An arginine-rich surface poses an awkward chemical problem: its charges need partners that can compete with water, while the nonpolar patches between them need close-fitting cover. This site, on a FAD-binding PCMH-type domain-containing protein from Streptomycetaceae, had both features. All structures and changes in binding described here were computed, and none was measured.

The target sequence: MTAPVQTLRLADAREAADLAAFLGRLIHYDRAAAVRLQAGGGALAVFGRPPSFEVLAIRTARLAEPVELDVTVSAGELLESVEGSTLAVPPAVTGPPWAGVLPPRRGWRELPGLPAADRLRGAVAAAVAEFRARDEALPAGRRTRAERDRIGREIWSRPLGDTGLPLRAVHAAWSLGFLRPTPDDAPGPALLAAGGWLRLRTPFGSVAVRGAGLGGLNVTPV

The starting minibinder, 87 residues long: MVEYLEEYDDDELQRYLWELVAVMSIEEAREYYKKLYEEAEGELRERLKRIYEEYKDFVKEHEEEMKNPDPEAYERYKRGENPDFFR

In silico complex, binder last:
């Protein structure tokens, strides 16, 4: 009749709710989103790639018991499977090219120079305002999708101050709800580096980008 | 002026517009959509109206998040930065 479905039990319903919210945000930008699930020990990590941002989005969750897992699945099917503190692992799908190139689990060190969340939001707001101004200033003969895309690529590839983090990563973080305000006693955003990757870590999730050389995420999987 | 938006299919247009307005207040987003809607005609105008209706709850949720510091942020940090996965 049916093969057994692997079920993951998260530490509690809050873990599941946080993960469900993350999946919902990914699906909001891509209804056919795939996510890669990695579990080791008592932690699950879910990796997605919101379109247009060229970054990885990451949310982790505590497991109730140790599990080893590494699969790529439909984000929508995973979200639909959430009940209380459990979720069922959907059938594996052929992963998109980005799913084969993920940040390392270890070796992360915090880098200095990341502004507070309010300044990060200000940088994104200024970039969006610049995009709108330049788009609206295009001559009639140049008001094309290609010109708009060129303007966007120019703006979103700019580094945030001296950090090396592209503005598109900060834009993605805000769009995914990762830059919402927190009380003074909670950690603010942090910038971390490992193995040629940068990760913008927040209480709500992380955004990761690969450093220079391969133009961000490598689309030629092993 | 906004005719280049016809180059996008419905999903692409929705995604493009939502990426811009996700970082605006609901008042800013309303003004932005109003400007596009007033410049658009025909089918594009109907597409923009549909997209605006679907997006309002999304941006309102974002705005509510921005107004109210999350009292569980420290616990969410501890959940999201489990030492067993990233170090």
């Amino acid at each position: 009749m049916t093969a057994p479905v692997q079920t993951l039990r998260l530490a509690d319903a809050r873990e599941a709710a946080d993960l469900a919210a993350f999946l919902g945000r990914l699906i909001h930008y891509d209804r056919a989103a795939a996510v890669r699930l990695q579990a080791g020990g008592g932690a699950l990590a879910v990796f997605g790639r919101p379109p247009s941002f060229e970054v990885l989005a990451i949310r982790t969750a505590r497991l109730a018991e140790p599990v080893e897992l590494d699969v790529t699945v439909s984000a929508g099917e995973l979200l639909e499977s959430v009940e209380g503190s459990t979720l069922a692992v959907p059938p594996a799908v052929t992963g998109p090219p980005w799913a084969g190139v993920l940040p390392p689990r270890r070796g992360w060190r915090e880098l200095p120079g990341l502004p507070a969340a309010d300044r990060l939001r200000g940088a994104v707001a200024a970039a969006v305002a610049e995009f709108r101004a330049r788009d609206e200033a295009l001559p009639a003969g140049r008001r094309t999708r290609a010109e708009r895309d060129r303007i966007g690529r120019e703006i979103w590839s700019r580094p945030l101050g001296d950090t090396g983090l592209p503005l598109r990563a900060v834009h993605a973080a805000w769009s995914l709800g990762f830059l919402r305000p927190t009380p003074d006693d909670a950690p603010g955003p942090a910038l971390l580096a490992a193995g040629g990757w940068l990760r913008l870590r927040t209480p709500f999730g992380s955004v990761a980008v690969r450093g220079a050389g391969l133009g961000g995420l490598n689309v030629t999987p092993v | 002026m906004v005719e280049y938006l016809e180059e996008y299919d419905d999903d692409e247009l929705q995604r493009y517009l939502w990426e811009l307005v996700a970082v605006m207040s609901i008042e800013e987003a309303r003004e932005y959509y109003k400007k596009l809607y007033e410049e658009a005609e025909g089918e594009l105008r109907e597409r923009l109206k549909r997209i605006y209706e679907e997006y309002k709850d999304f941006v309102k949720e974002h705005e509510e998040e921005m107004k109210n510091p999350d009292p569980e942020a420290y616990e969410r940090y501890k959940r999201g930065e489990n030492p067993d996965f990233f170090r």

Each mutant was made from, and compared with, the best design so far, which I call the parent. Substitutions always refer to the binder.

The first mutant combined H62F, F85Y and R87E. H62 had grazed target R25, F85 lay against target Q38, A43, A45, F47 and R105, and R87 sat beside the like charge of target R106. Binding was predicted to weaken. Y85 added a hydrogen bond to Q38 but left F47, while E87 formed a salt bridge with R106 but lost a backbone bond to target W108. Correcting a charge was evidently not enough in this combination.

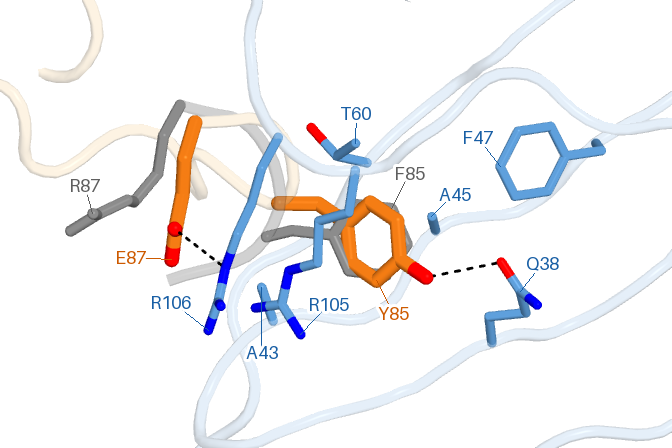
F85Y and R87E near target Q38, R105 and R106, with old side chains gray, new ones orange and target residues blue. Dashes in these pictures mark polar contacts in a single prediction; only those that persist from model to model count as bonds in the text.

Next came Y4E, R79H and F85T. Y4 had hydrogen-bonded to target D135 and rested on R143, T144 and R148; R79 paired with target D18, and F85 covered the patch around target A45. The modelled complex formed far less readily, with no reliable pose. Removing aromatic rings from both ends may have cost too much, though the substitutions could not be separated.

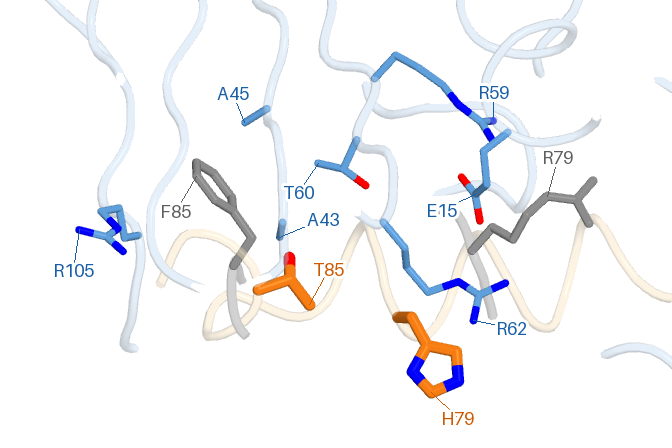
F85T and R79H with target E15, A45, R59 and R105.

E61S altered a fourth-helix residue that had no consistent contact with the target. The variant lost predicted affinity. Serine made no steady contact either, and the salt bridge from binder D11 to target R31 disappeared, but nothing local explained the result.

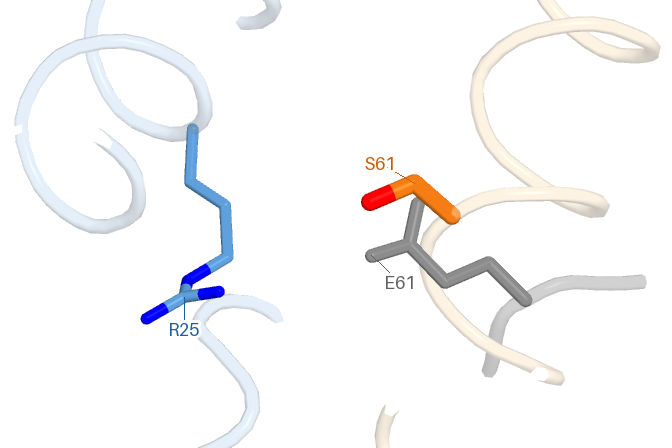
E61S near target R25.

E7W, K35N and Y77E were tried together. E7 had hydrogen-bonded to the backbone of target R145, K35 paired with target E136, and Y77 lay on target P187, R201 and P203. With these in place, the modelled binder bound worse. W7 settled against target R143, T144 and R148, but N35 lost its partner and E77 left R201, losses that probably outweighed the new packing.

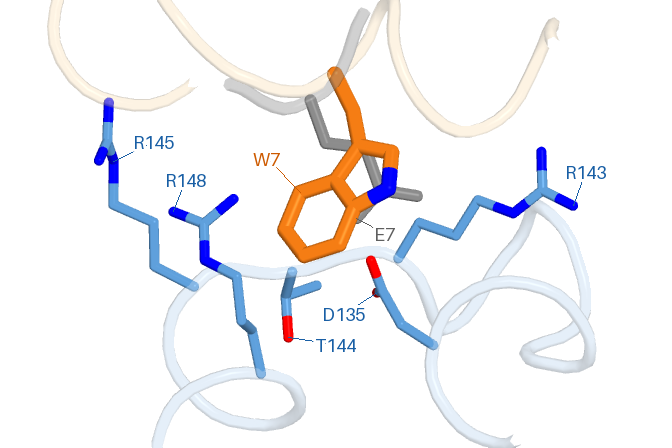
E7W beside target R143, T144, R145 and R148.

Another mutant carried Y8E, R15M and R87F. Y8 had touched target R145 and R148, R15 rested on target Y29 and P51, and R87 lay next to target R106. Predicted binding strengthened, and this became the parent. In a shifted pose, E8 formed a salt bridge with R145, M15 made only glancing contacts, and F87 lay against target Q38, A43, L44, A45 and R105. I suspect that covering this largely nonpolar patch helped, as did shedding two positive charges near a basic surface.

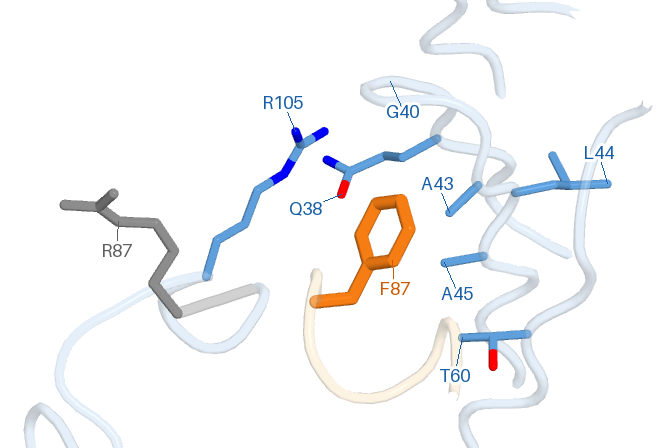
R87F against target Q38, A43, L44, A45 and R105.

Y4E, L20F and Y77I followed. Y4 now hydrogen-bonded to target D135 and R143, L20 touched target F131, and Y77 spanned target P187 and R201 through P203. The complex was expected to form far less readily. The pose moved: E4 kept only target T144, F20 found no additional partner, and I77 slid toward target F204. Neither tyrosine replacement offered a broad ring to lay against arginine, which may explain the loss.

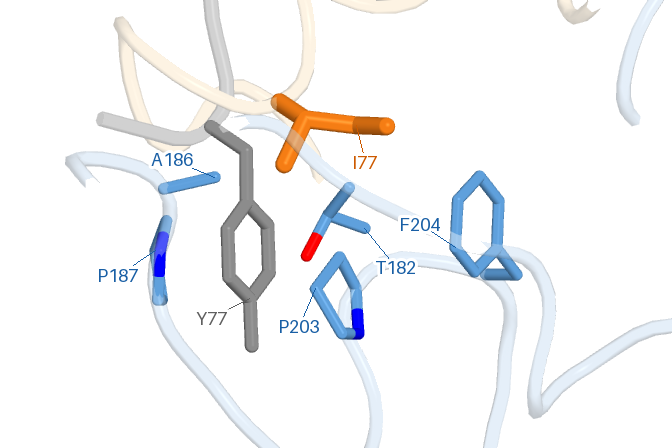
Y77I among target A186, P187, P203 and F204.

In the mutant with E7L, E8R and D70Q, three acids were replaced. E7 had barely reached target R145, E8 paired with it, and D70 paired with target R14 while lying near D18. Computed affinity fell sharply, and no dependable pose emerged. Two salt bridges were forfeited and a positive charge introduced where R145 had been bound, a likely but unproven cause.

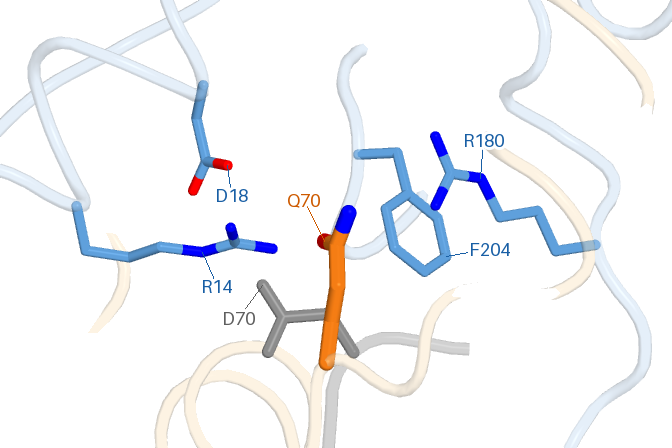
D70Q with target R14, D18, R180 and F204.

E8Y, Y74R and F87P came next. Besides E8 at target R145 and F87 at the target A43 patch, these involved Y74, which bonded to the target P181 backbone and touched P183 and F204. The prediction was for poorer binding. The pose shifted, Y8 touched R145 without a salt bridge, R74 moved to target D185, and P87 only brushed target R105. Reversing two features of the earlier gain plausibly contributed.

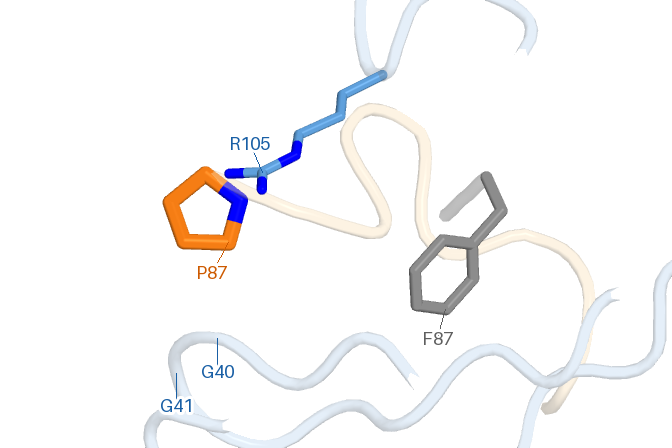
F87P near target G40, G41 and R105.

E7M, Q14I and Y77N were then combined. E7 was marginal at target R145, Q14 hydrogen-bonded to target H28, and Y77 covered target P187 and P203. Modelled binding weakened greatly. In the altered pose none of the replacements made more than a slight contact, and binder Y4 lost its hydrogen bonds. Asparagine was probably too small and polar to cover the prolines, though it did not act alone.

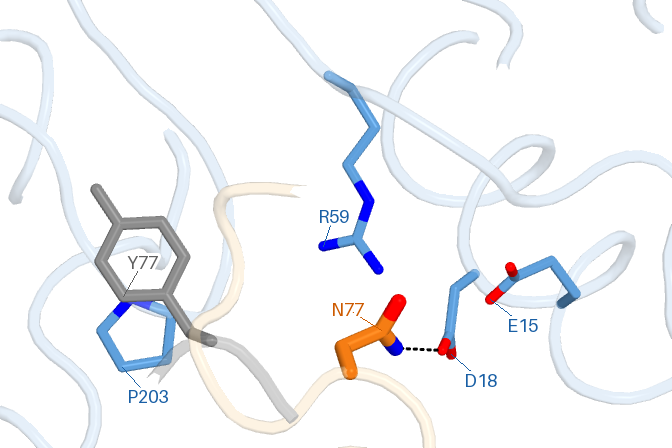
Y77N near target E15, D18, R59 and P203.

E54F changed a residue that only skimmed target R31. The complex was predicted to form less readily. F54 reached target H28, but binder M1 and Y4 lost hydrogen bonds to target R143 and D135. The new contact apparently bought little, and the link to those other losses was unclear.

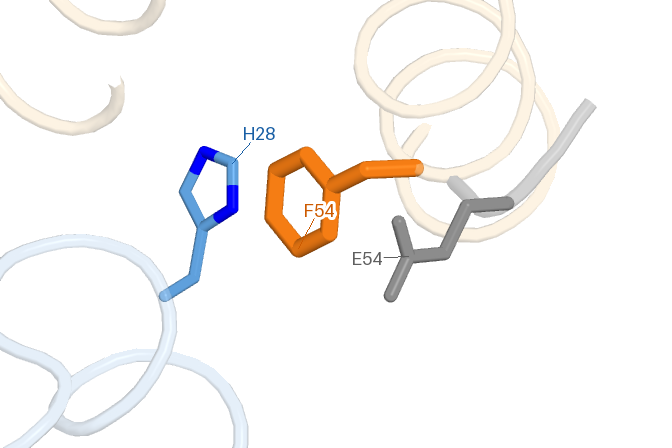
E54F beside target H28.

The next set was L20I, H62L and P83Q. L20 had rested on target F131, H62 hydrogen-bonded to target R25 and the W174 backbone, and P83 lay along target T60, A61 and R62. This variant lost much of its predicted affinity and had no trustworthy pose. Leucine cannot make histidine's side-chain hydrogen bonds, and losing proline may have loosened the tail, but neither effect was isolated.

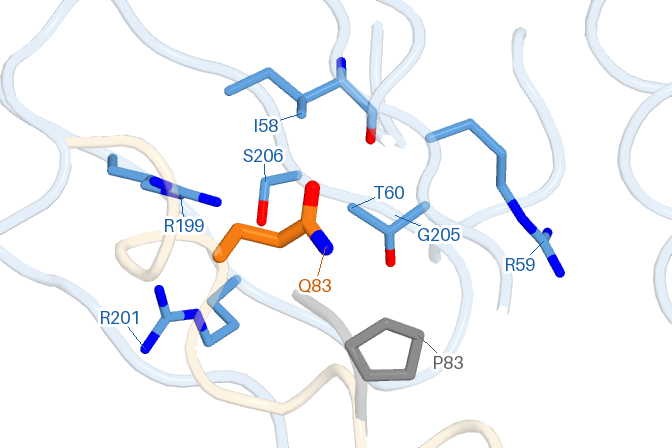
P83Q with target R59, T60, R199 and R201.

Y16W enlarged a ring that rested on target R148. The modelled binder bound about as well as before, and the parent was retained. W16 lay on target R145 instead, suggesting that either ring could find an arginine to rest on. Binder Y4 lost its hydrogen bonds here too, so their loss alone need not be costly.

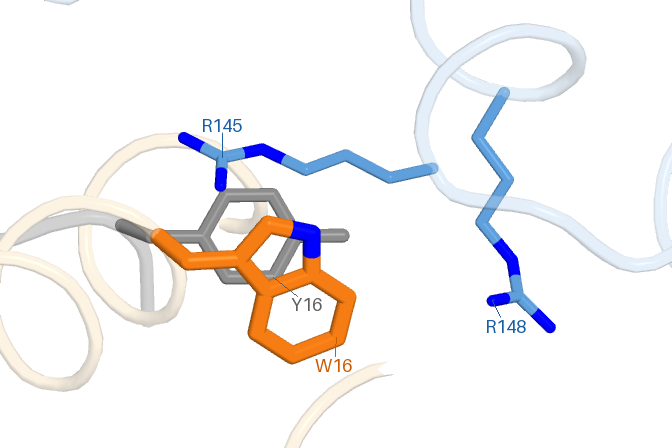
Y16W with target R145 and R148.

M15Q, E19K and A22S all fell in the second helix. M15 had grazed target Y29, E19 hydrogen-bonded to target S52 and H171, and A22 touched target S175. Binding was predicted to strengthen, and all three were carried forward. Q15 bonded to the Y29 backbone, K19 bonded to the S52 backbone while lying along target F53 and H171, and S22 bonded to S175. Each seemed to fit its polar partner better, so the credit could not be divided.

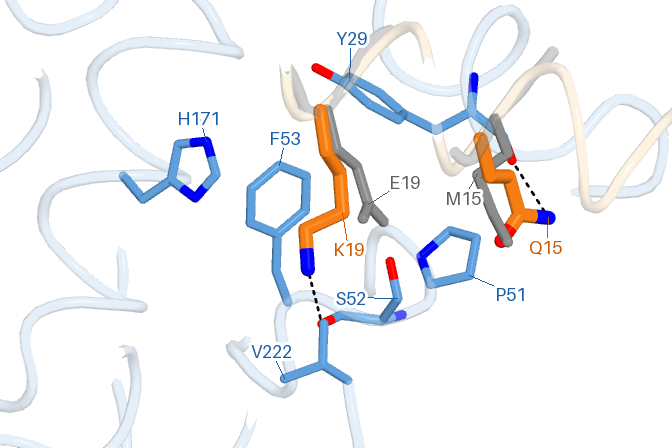
E19K and M15Q against target Y29, S52, F53 and H171.

K35Y replaced the lysine paired with target E136. The computed complex formed more readily, making this the parent. Y35 leaned on E136 and hydrogen-bonded to target R143. Since asparagine here had made no steady contact, the benefit probably came from tyrosine's reach and its ability to serve two neighbors.

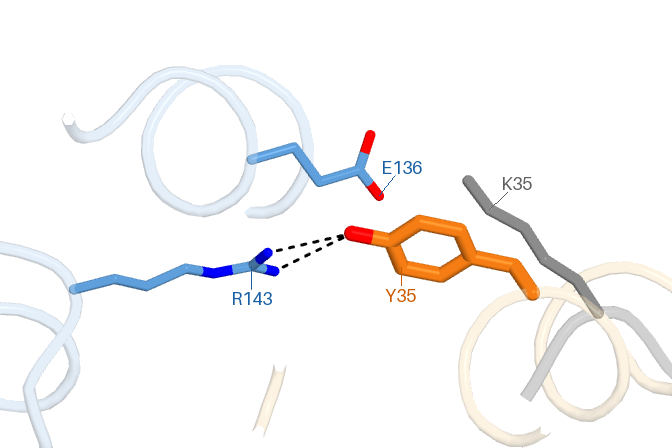
K35Y beside target E136 and R143.

E7W, K19S and F87E were tested on that parent. E7 had touched target R145, K19 spanned target S52, F53 and H171, and F87 covered the target A43 patch. Predicted affinity dropped steeply. W7 remained at R145, S19 lost S52, and E87 left the patch to pair with target R106. As in the first mutant, that salt bridge accompanied a loss, and it seemed a poor exchange for aromatic packing.

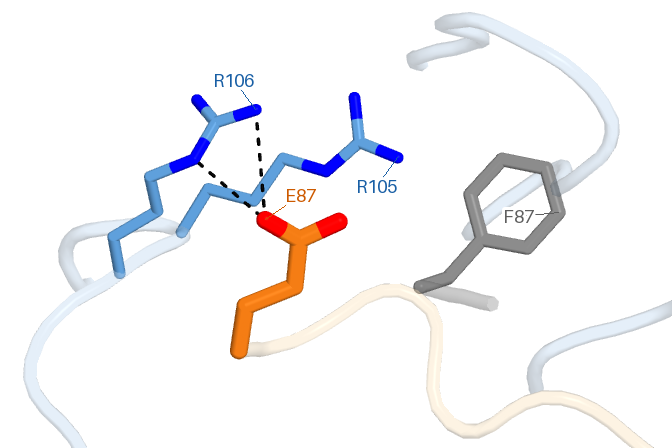
F87E with target R105 and R106.

L5W changed a first-helix leucine that scarcely touched target R148. With tryptophan in place, the modelled binder bound far worse. W5 made no better contact, while its binder neighbor Y4 lost target D135 and R143. I inferred that leucine helped to position this helix.

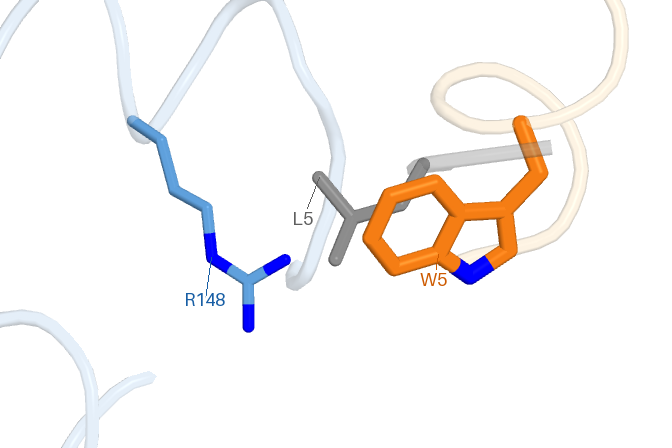
L5W near target R148.

Y55E replaced a ring resting on target H28. Predicted binding strengthened, and the substitution was kept. E55 hydrogen-bonded to target H28 and Y29, and binder W18 gained contacts with target R25 and P50. A carboxylate probably suited these two hydrogen-bond donors, and its smaller size may have let the second helix settle closer.

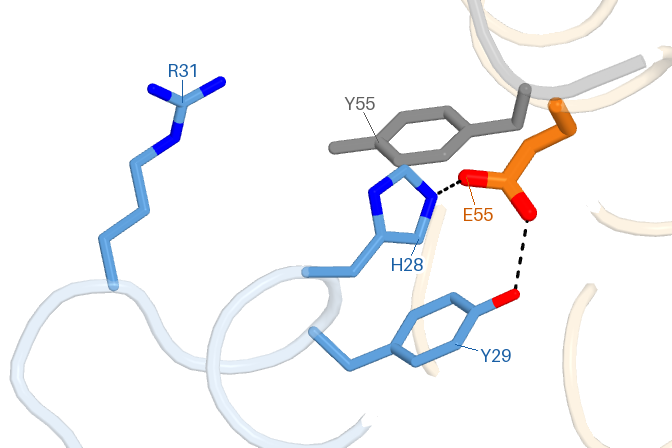
Y55E with target H28, Y29 and R31.

L5Q put a polar side chain in place of the leucine near target R148. The complex was expected to form far less readily. Q5 made no steady contact, and binder Y4 lost target D135, R143 and T144. With both a bulky and a polar replacement faring badly, leucine's shape and hydrophobicity seemed to support the neighboring contacts.

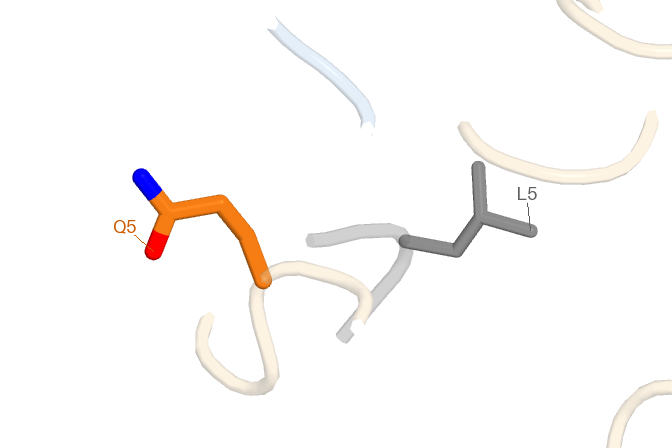
L5Q, with no target residue close enough to be drawn.

The best design was therefore the Y55E mutant, predicted to bind far better than the start, with a confidently modelled interface. Overall it carried Y8E, R15Q, E19K, A22S, K35Y, Y55E and R87F.

Its sequence: MVEYLEEEDDDELQQYLWKLVSVMSIEEAREYYKYLYEEAEGELRERLKRIYEEEKDFVKEHEEEMKNPDPEAYERYKRGENPDFFF

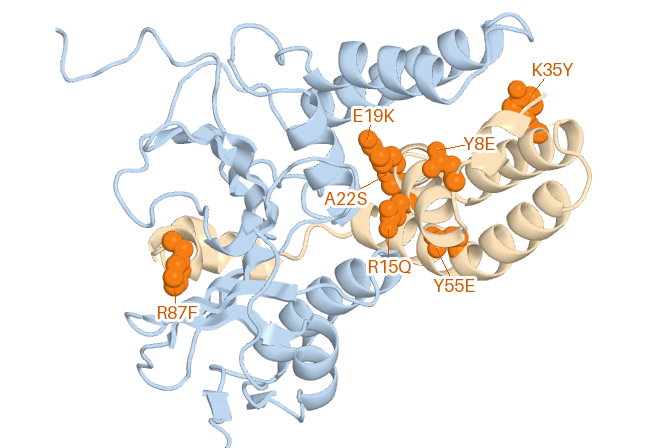
The final complex, with the target pale blue, the binder pale orange and side chains that differ from the start as orange spheres.

For this target, the predictions favored aromatic side chains at several separate sites: binder Y4 against target R143 and R148, Y35 between target E136 and R143, Y74 and Y77 over the target prolines near F204, and F87 on target A43 through A45. They favored acids with specific partners, namely binder E8 at target R145, E55 at target H28 and Y29, and perhaps D70 at target R14. Along the second helix, they preferred hydrogen-bonding side chains at binder positions 15, 19 and 22, beside the retained packing of W18, L20 and V23. The evidence for single residues was firmest at binder positions 5, 35 and 55, where substitutions were tested alone.

The predictions argued against replacing binder Y4 or Y77 with nonaromatic residues, placing a positive charge opposite target R145, or trading the terminal phenylalanine for a salt bridge. They also favored keeping binder L5 and E61, which mattered despite making little or no contact with the target.